Q: What chemical problem does this site pose for a binder? The target is a diguanylate cyclase from Thiodictyon, possibly one domain of it, and the binder is a minibinder of 64 residues.
Target sequence: MLDPRPKVLVVEDNRTNVGILVGLLNEARARALPLAAMMLDIDHFKRVNDQYGHARGDEVLRRVADALRDQTDGRDLCARVGGEEFALLLAVADDSQAAARAERLRRHLAGVVLDTPRGPLSVTVSIGVSALTADCDSLDTLLAQADDRLYTAKRGGRNRVCAGA
Starting binder: MLKKLTAIYTVKSGGRVLEIDFWEKEFDPKDLPLVLNLQHQISLFFARKRGMKNPTIEPEVTIN

The predicted pose of the binder on its target:
Amino acid sequence: MLDPRPKVLVVEDNRTNVGILVGLLNEARARALPLAAMMLDIDHFKRVNDQYGHARGDEVLRRVADALRDQTDGRDLCARVGGEEFALLLAVADDSQAAARAERLRRHLAGVVLDTPRGPLSVTVSIGVSALTADCDSLDTLLAQADDRLYTAKRGGRNRVCAGA
Amino acid sequence: MLKKLTAIYTVKSGGRVLEIDFWEKEFDPKDLPLVLNLQHQISLFFARKRGMKNPTIEPEVTIN
């Protein structure tokens, strides 16, 4: 008998019936793998562009991306989304490990300083973290929860991690 | 043998374009179908978050 593996469907049409395909694949995958998600935004990134110009904004984005590459494990799936937004999928054992990794990443990024003609430039990040639980059992729910917690971190004053209870 | 994976997903809806860059430093080629599906689902999530209706999604995947 063939080994029961998760099935993957890659589609390119604009009516992919996202809810059906995502639900089936998320359910198979999320239940088979210990997963956590992080959603990360660079705090006040528009201000960096406004005050230092887009060239410095681009350099900040490169430094953040490089820091993510340096601070993530090799099997982590990482994404940079539309400029200053980042997402990670992590194979971790539990919420505590995911939160600890997010806090380490936040601290590391806060220590990055760019020398500019206008003086040193640093940024901070806000991070939302989610992990699989009985109530969070699909990729879509995992991502949505991390996104909601990112929103909470930003409203709570930024430069912080918001994770589970 | 583990490889490096990078991908650029171009997400379009009407005249709007969203680009998503993915990477994985220690990628197992046997996981390609799984990873493509995860990237696709992540891309759809962000399209919805941005209010992009009925997006087309075109991946460009590189494995080294």

A: The site mixes three kinds of surface. The target's strand residues from Leu77 to Gly82 offer backbone that another strand can pair with. Around them lie greasy patches, including Val81, Phe86, Leu89, Leu139 and Leu143. Charges sit among these: Arg5 and Arg75 are positive, while Glu85, Asp140 and Asp147 are negative. A binder has to bury the grease without stranding the charges. The starting design lays its second strand along the target's strand and its first helix across the greasy patches. Everything here, poses and outcomes alike, is what a structure prediction model expects, and real binding may differ.

Q: Start with the helix. The binder's Phe45 nestles against target Met39, Leu143 and Ala144. Real talk, is Phe45→Leu bad news for binding?

A: Yes, predicted binding suffers badly, and the starting design stays the incumbent. Leu45 still meets Leu143 but swaps Met39 and Ala144 for Leu139 and Asp140. The pose moves, and the binder's Leu38 loses target Leu77. Leucine is smaller and not aromatic, so it probably fills this pocket less well.

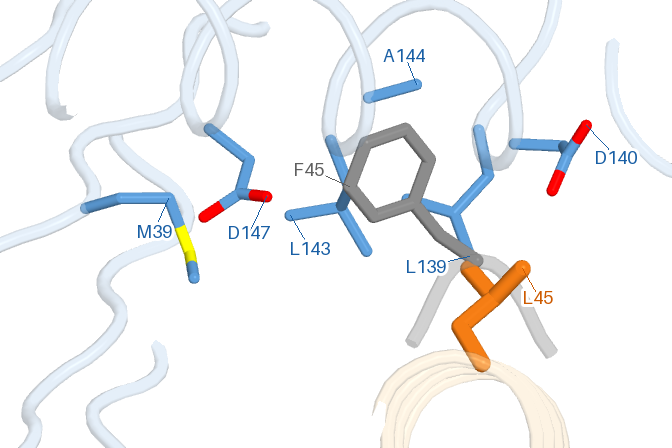
Close-up of Phe45→Leu, old side chain gray, new one orange, and target residues Met39, Leu139, Asp140, Leu143, Ala144 and Asp147 blue. These views use one predicted model apiece and draw its polar contacts as dashes; the description keeps to bonds found in a majority of the models.

Q: Stay on the helix. Leu38 rests on target Leu77 and Leu89, Ile42 only grazes Leu77 and Leu143, and Leu44 has no lasting contact with the target. If we make Leu38→Tyr/Ile42→Glu/Leu44→Phe, do we lose affinity?

A: Yes, predicted affinity falls a long way, and the incumbent stays. The model can't place these residues reliably, so there are no new contacts to interpret. A charged Glu42 facing leucines is a plausible culprit, but the swaps came together and the blame can't be divided.

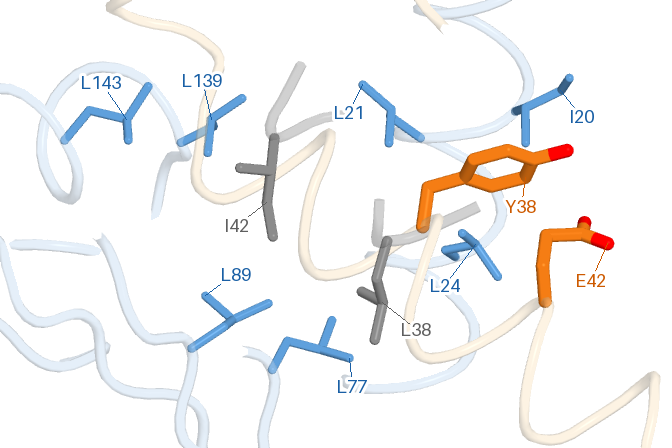
Close-up of Leu38→Tyr and Ile42→Glu, with target residues including Leu77, Leu89, Leu139 and Leu143.

Q: Now a position near the start of that helix, Pro33, which makes no lasting contact with the target. Claim: the Pro33→Glu variant is a better binder than the incumbent. Agree or disagree?

A: Agree, it is predicted to bind better, and it becomes the new incumbent. Glu33 doesn't settle against the target either, so its own contacts don't explain the gain. The pose shifts around it: the binder's Trp23 trades target Ala79 for Ala65, Asp31 reaches Leu24, and Glu24 comes away from Arg75. The benefit may be indirect, through the binder's own shape.

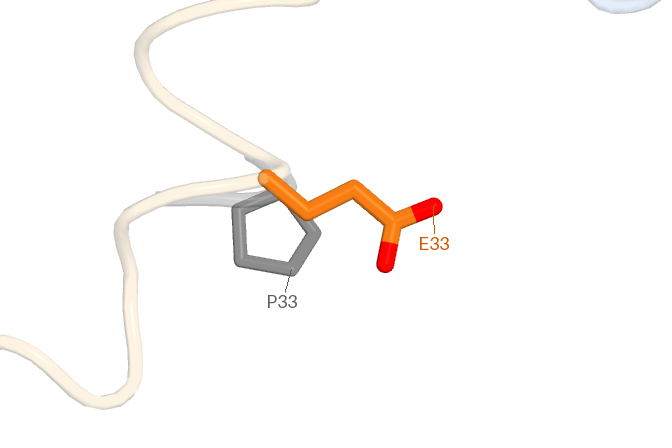
Close-up of Pro33→Glu, with the old binder laid onto the new pose and no target residue close enough to be drawn.

Q: In this new incumbent, Glu24 on the strand just brushes target Gly74, Leu34 sits on Ile20 and Leu24, and Gln39 lightly touches Leu77. Predict the consequence of Glu24→Met/Leu34→Ile/Gln39→Met for target engagement.

A: Probably stronger engagement, so this triple swap becomes the incumbent. Met24 now lies against target Arg75 and Leu77, and Met39 also covers Leu77, while Ile34 loses its hold. Trp23 regains Ala79, and the binder's Asp31 no longer sits near the like-charged Glu27 of the target. Extra nonpolar cover on Leu77 is a likely reason, though no single swap can claim the credit.

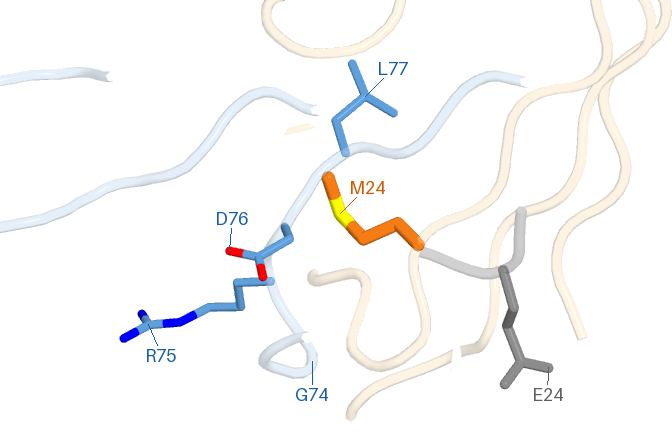
Close-up of Glu24→Met, with target residues Gly74, Arg75, Asp76 and Leu77.

Q: Return to Phe45, still against target Met39, Leu143 and Ala144. Choose one label for Phe45→Tyr: beneficial, detrimental, or neutral.

A: Neutral, by prediction, and the incumbent stays. Tyr45 keeps all three contacts and adds a hydrogen bond to target Asp147. Keeping the aromatic ring probably preserves the fit; the extra bond brings no visible gain.

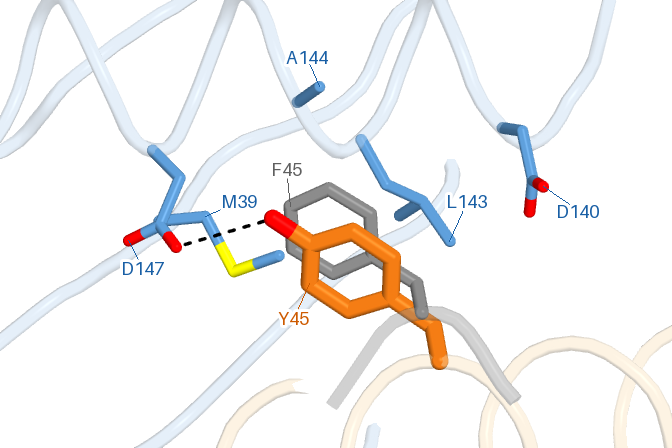
Close-up of Phe45→Tyr, with target residues Met39, Asp140, Leu143, Ala144 and Asp147.

Q: Arg48 forms a salt bridge with target Asp140, while Leu32 and Ile34 have no firm contact. Would Leu32→Glu/Ile34→Leu/Arg48→Lys strengthen how the binder grips the target?

A: No, predicted binding stays roughly where it was, and so does the incumbent. Leu34 reaches target Leu24 and Glu27, Glu32 finds nothing, and Lys48 lets go of Asp140 as the pose shifts. The new greasy contact may offset the lost salt bridge, but the swaps aren't separated.

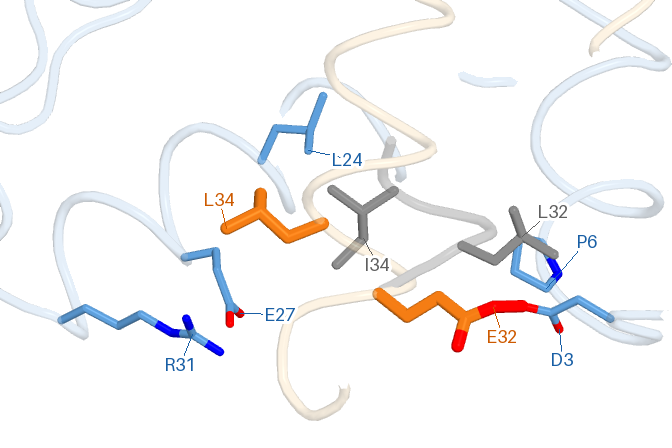
Close-up of Ile34→Leu and Leu32→Glu, with target residues including Leu24, Glu27 and Arg31.

Q: Asn37 lies against target Ile20, Leu38 against Leu77 and Leu89, and Val61 just grazes Val8. Real talk, is Asn37→Thr/Leu38→Ile/Val61→Ile bad news for binding?

A: No, the prediction is neutral news, and the incumbent stays. Thr37 keeps Ile20, and Ile38 keeps both leucines and adds Leu139. Ile61 touches nothing firmly, and the neighbouring Ile42 loses Leu89. Leucine and isoleucine are similar in size and greasiness, which fits the small effect.

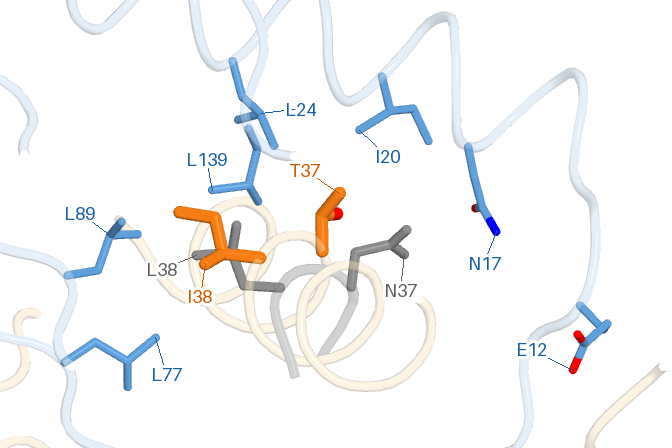
Close-up of Leu38→Ile and Asn37→Thr, with target residues including Ile20, Leu77, Leu89 and Leu139.

Q: Glu19 pairs backbone to backbone with target Gly82, Pro59 skims Lys7, and Glu60 holds a salt bridge with Arg5. If we make Glu19→Tyr/Pro59→Arg/Glu60→Val, do we lose affinity?

A: No, affinity is predicted to hold, and the incumbent remains. Tyr19 keeps the backbone pairing, which doesn't depend on the side chain. Arg59 and Val60 make no firm contact, so the Arg5 salt bridge disappears. It may contribute little, although three swaps together could hide opposing effects.

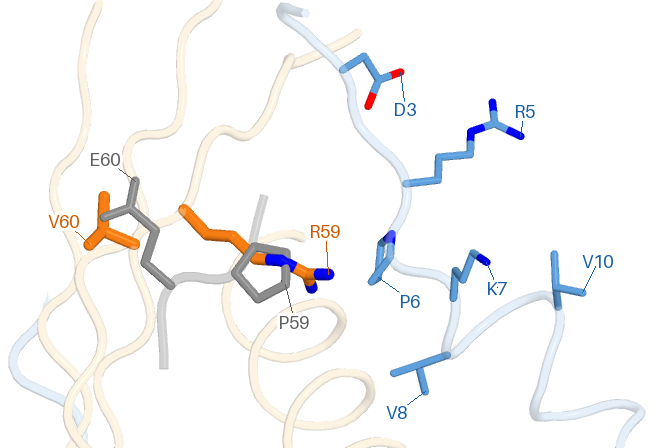
Close-up of Pro59→Arg and Glu60→Val, with target residues including Arg5, Lys7 and Val8.

Q: Leu36 meets target Val8, Leu38 meets Leu77 and Leu89, and Phe46 covers Met39, Val81 and Ala87. Claim: the Leu36→Trp/Leu38→Met/Phe46→Ile variant is a better binder than the incumbent. Agree or disagree?

A: Disagree; the two are predicted to be about equal, so the incumbent stays. Trp36 adds Val10 to Val8, Met38 exchanges Leu77 for Leu139, and Ile46 keeps only Val81. The pose shifts, and Glu19 loses its pairing with Gly82. All three new residues are nonpolar, which may be why the losses are absorbed.

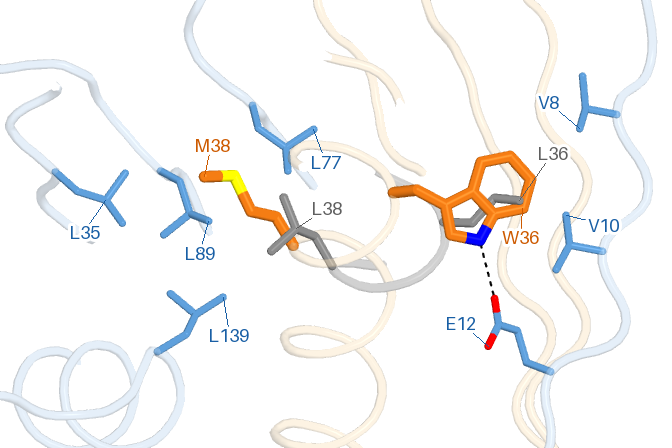
Close-up of Leu38→Met and Leu36→Trp, with target residues including Val8, Val10, Leu89 and Leu139.

Q: Asp21 pairs through its backbone with target Arg80, Glu26 does the same with Gly74 and also rests on it, and Pro59 skims Lys7. Predict the consequence of Asp21→Glu/Glu26→Ser/Pro59→Ala for target engagement.

A: Probably no change in engagement, and the incumbent stays. Glu21 and Ser26 keep their backbone bonds, and Ala59 gains one with target Val8. Since the pairing belongs to the backbone, changing these side chains plausibly matters little.

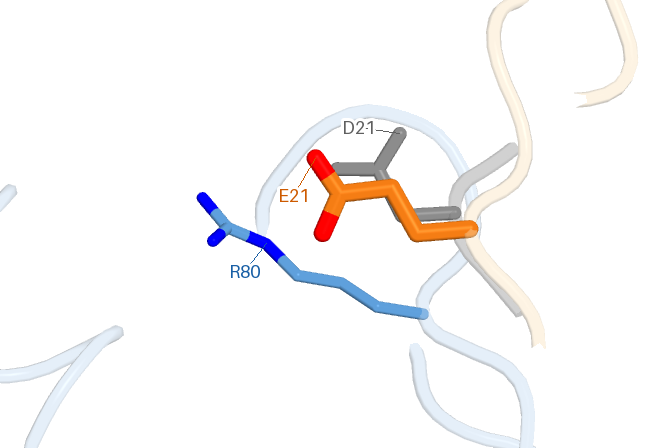
Close-up of Asp21→Glu, with target residue Arg80.

Q: Met24 covers target Arg75 and Leu77, Glu33 grazes Ile20, and Leu44 has no firm contact. Choose one label for Met24→Gln/Glu33→Asp/Leu44→Glu: beneficial, detrimental, or neutral.

A: Neutral, as modelled, and the incumbent holds. Gln24 gives up Leu77 but stays on Arg75, where its side chain hydrogen-bonds to the backbone. Asp33 and Glu44 make no firm contact. A polar contact may be standing in for the greasy one at position 24.

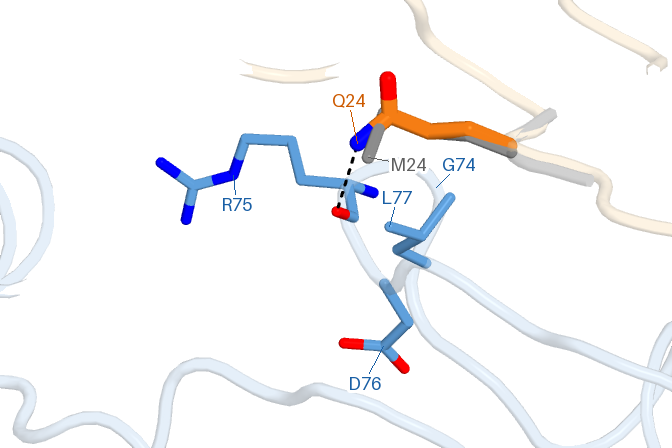
Close-up of Met24→Gln, with target residues Gly74, Arg75, Asp76 and Leu77.

Q: Met24 again covers Arg75 and Leu77, and Glu33 grazes Ile20. Lys25 uses its side chain to hydrogen-bond to the backbones of target Arg69 and Thr72, and its own backbone pairs with Gly74. Would Met24→Val/Lys25→Ala/Glu33→Gln strengthen how the binder grips the target?

A: No, predicted binding stays about level, and the incumbent is unchanged. Val24 keeps both of Met24's contacts. Ala25 loses the side-chain bonds but keeps the backbone pairing, and Gln33 touches nothing firmly. The retained backbone bond may matter more than lysine's reach.

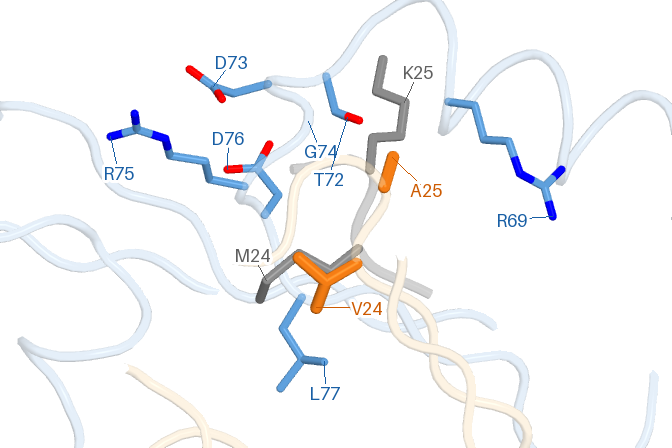
Close-up of Met24→Val and Lys25→Ala, with target residues including Arg69, Thr72, Gly74, Arg75 and Leu77.

Q: Glu58, on the third strand, has no firm contact with the target. Real talk, is Glu58→Leu bad news for binding?

A: No, it's neutral news in the prediction, and the incumbent stays. Leu58 makes no firm contact either, which fits the flat result. Elsewhere, the binder's Ile34 picks up target Leu24, without a visible benefit.

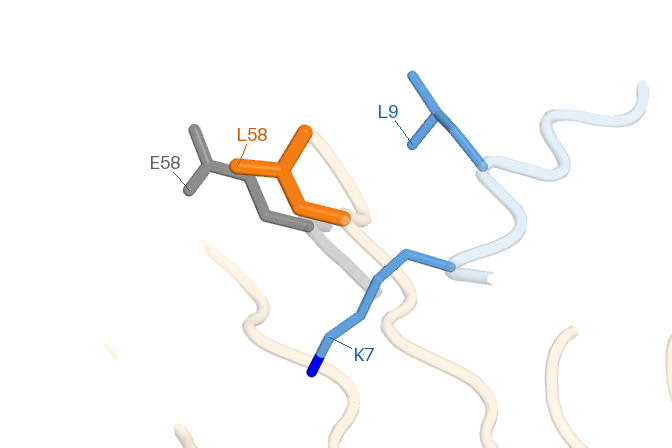
Close-up of Glu58→Leu, with target residues Lys7 and Leu9.

Q: Leu36 meets target Val8, Phe46 covers Met39, Val81 and Ala87, and Arg48 bridges to Asp140. If we make Leu36→Val/Phe46→Met/Arg48→Lys, do we lose affinity?

A: No, affinity is expected to hold, and the incumbent stays. Val36 just grazes Pro6, Met46 keeps only Val81, and Lys48 keeps the salt bridge, having the same charge as arginine. The pose shifts, and Phe45 loses Met39. So many contacts go that the list doesn't explain the level result.

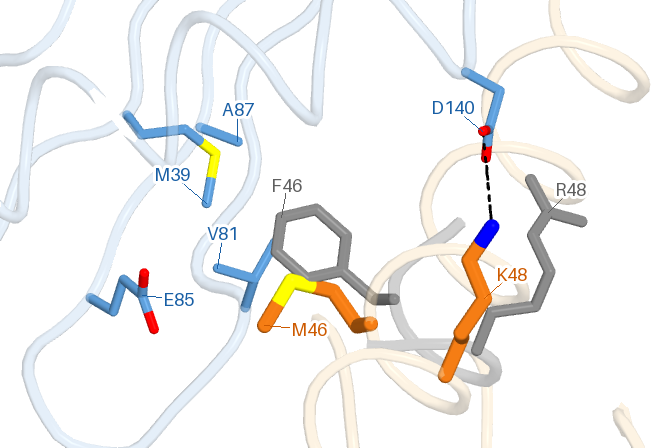
Close-up of Phe46→Met and Arg48→Lys, with target residues Met39, Val81, Glu85, Ala87 and Asp140.

Q: Pro59 skims target Lys7. Claim: the Pro59→Leu variant is a better binder than the incumbent. Agree or disagree?

A: Disagree; it's predicted to be about equal, and the incumbent stays. Leu59 finds no firm contact. The pose shifts, with Leu18 losing Val81 and Trp23 losing Phe86, so the contacts alone don't show why binding holds.

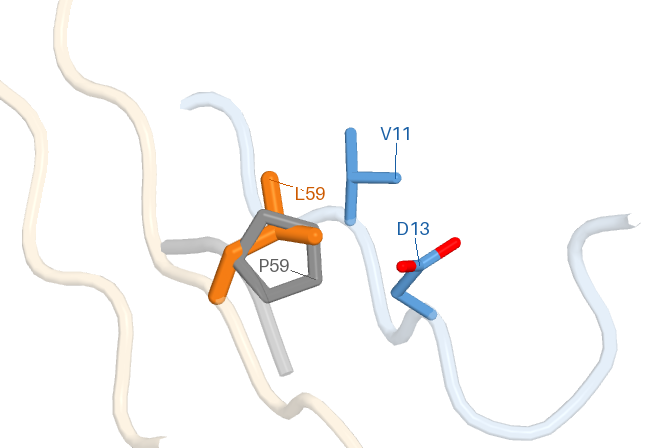
Close-up of Pro59→Leu, with the old binder laid onto the new pose and target residues Val11 and Asp13.

Q: Take Arg48, with its salt bridge to target Asp140, on its own. Predict the consequence of Arg48→Lys for target engagement.

A: Probably no change in engagement, and the incumbent stays. Lys48 makes no firm contact here, while Ile34 gains Leu24. With nothing else swapped, this suggests the Asp140 salt bridge adds little in the model.

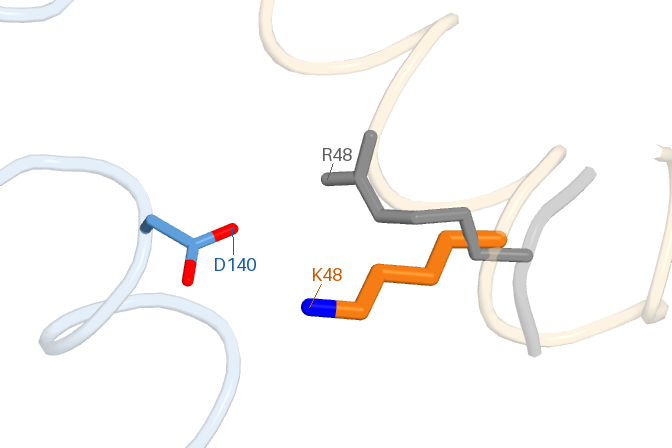
Close-up of Arg48→Lys, with target residue Asp140.

Q: Glu19 pairs with target Gly82 through its backbone, Lys25 bonds to Arg69, Thr72 and Gly74, and Glu60 bridges to Arg5. Choose one label for Glu19→Lys/Lys25→Thr/Glu60→Gln: beneficial, detrimental, or neutral.

A: Neutral, again as a prediction, and the incumbent stays. Lys19 and Thr25 keep their backbone bonds. Thr25 loses the side-chain bonds, and uncharged Gln60 loses Arg5. The surviving backbone pairing is the likeliest reason that binding holds.

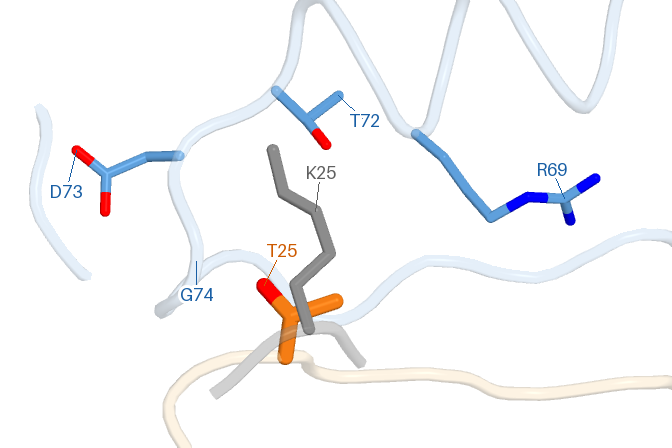
Close-up of Lys25→Thr, with target residues Arg69, Thr72, Asp73 and Gly74.

Q: Glu19 alone, then, with the same backbone pairing to target Gly82. Would Glu19→Arg strengthen how the binder grips the target?

A: No, predicted binding stays roughly where it was, and the incumbent stands. Arg19 keeps the backbone bond, though Trp23 loses target Phe86. Even reversing the charge changes little, probably because this side chain isn't what meets the target.

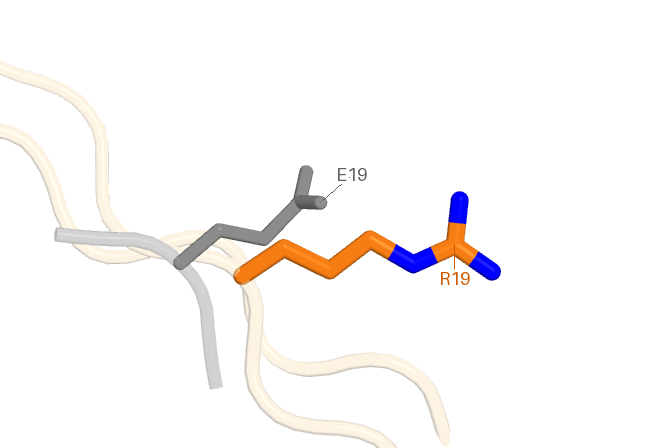
Close-up of Glu19→Arg, with no target residue close enough to be drawn.

Q: Which design is best overall, and how does it differ from the start?

A: The best is the incumbent that carries Pro33→Glu together with Glu24→Met/Leu34→Ile/Gln39→Met. It is predicted to bind far better than the starting design.
Final binder: MLKKLTAIYTVKSGGRVLEIDFWMKEFDPKDLEIVLNLMHQISLFFARKRGMKNPTIEPEVTIN

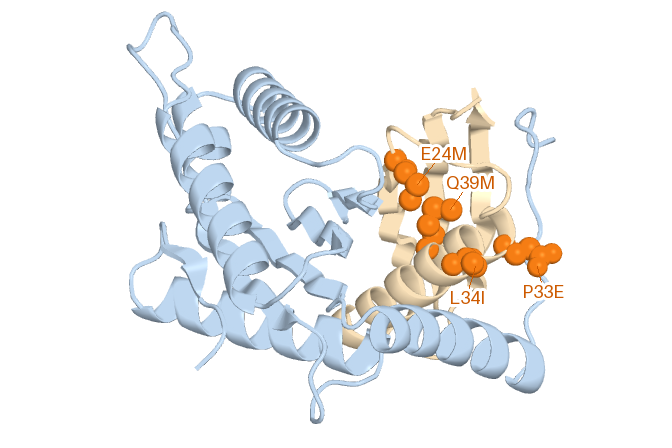
The whole final complex, target pale blue and binder pale orange, with the side chains that differ from the start as orange spheres.

Q: So what does this target want from a binder?

A: The predictions favor an aromatic residue at position 45, against target Met39, Leu143 and Ala144: tyrosine holds level there, while leucine costs a great deal. Position 38 should stay nonpolar and aliphatic, since isoleucine and methionine both pass over the leucine patch. Avoid the tyrosine, glutamate and phenylalanine combination at 38, 42 and 44. Glutamate at 44 is tolerated in another combination, so suspicion falls more on 38 and 42, without proof. Position 46 accepts smaller nonpolar residues, at least in company.

Along the strand, what seems to count at 19, 21, 25 and 26 is backbone pairing with the target, so those side chains are fairly free. Position 24 works with methionine, valine or glutamine near Arg75 and Leu77. Methionine at 24 and 39 arrived in a winning trio, so its own share is unknown. At 33, glutamate beats proline, and aspartate or glutamine seem to serve as well, for reasons the contacts don't show.

The salt bridges from 48 to Asp140 and from 60 to Arg5 look dispensable. Those from Lys49 and Arg50 to target Glu85, and from Lys49 to Asp147, are never tested, so their worth stays open.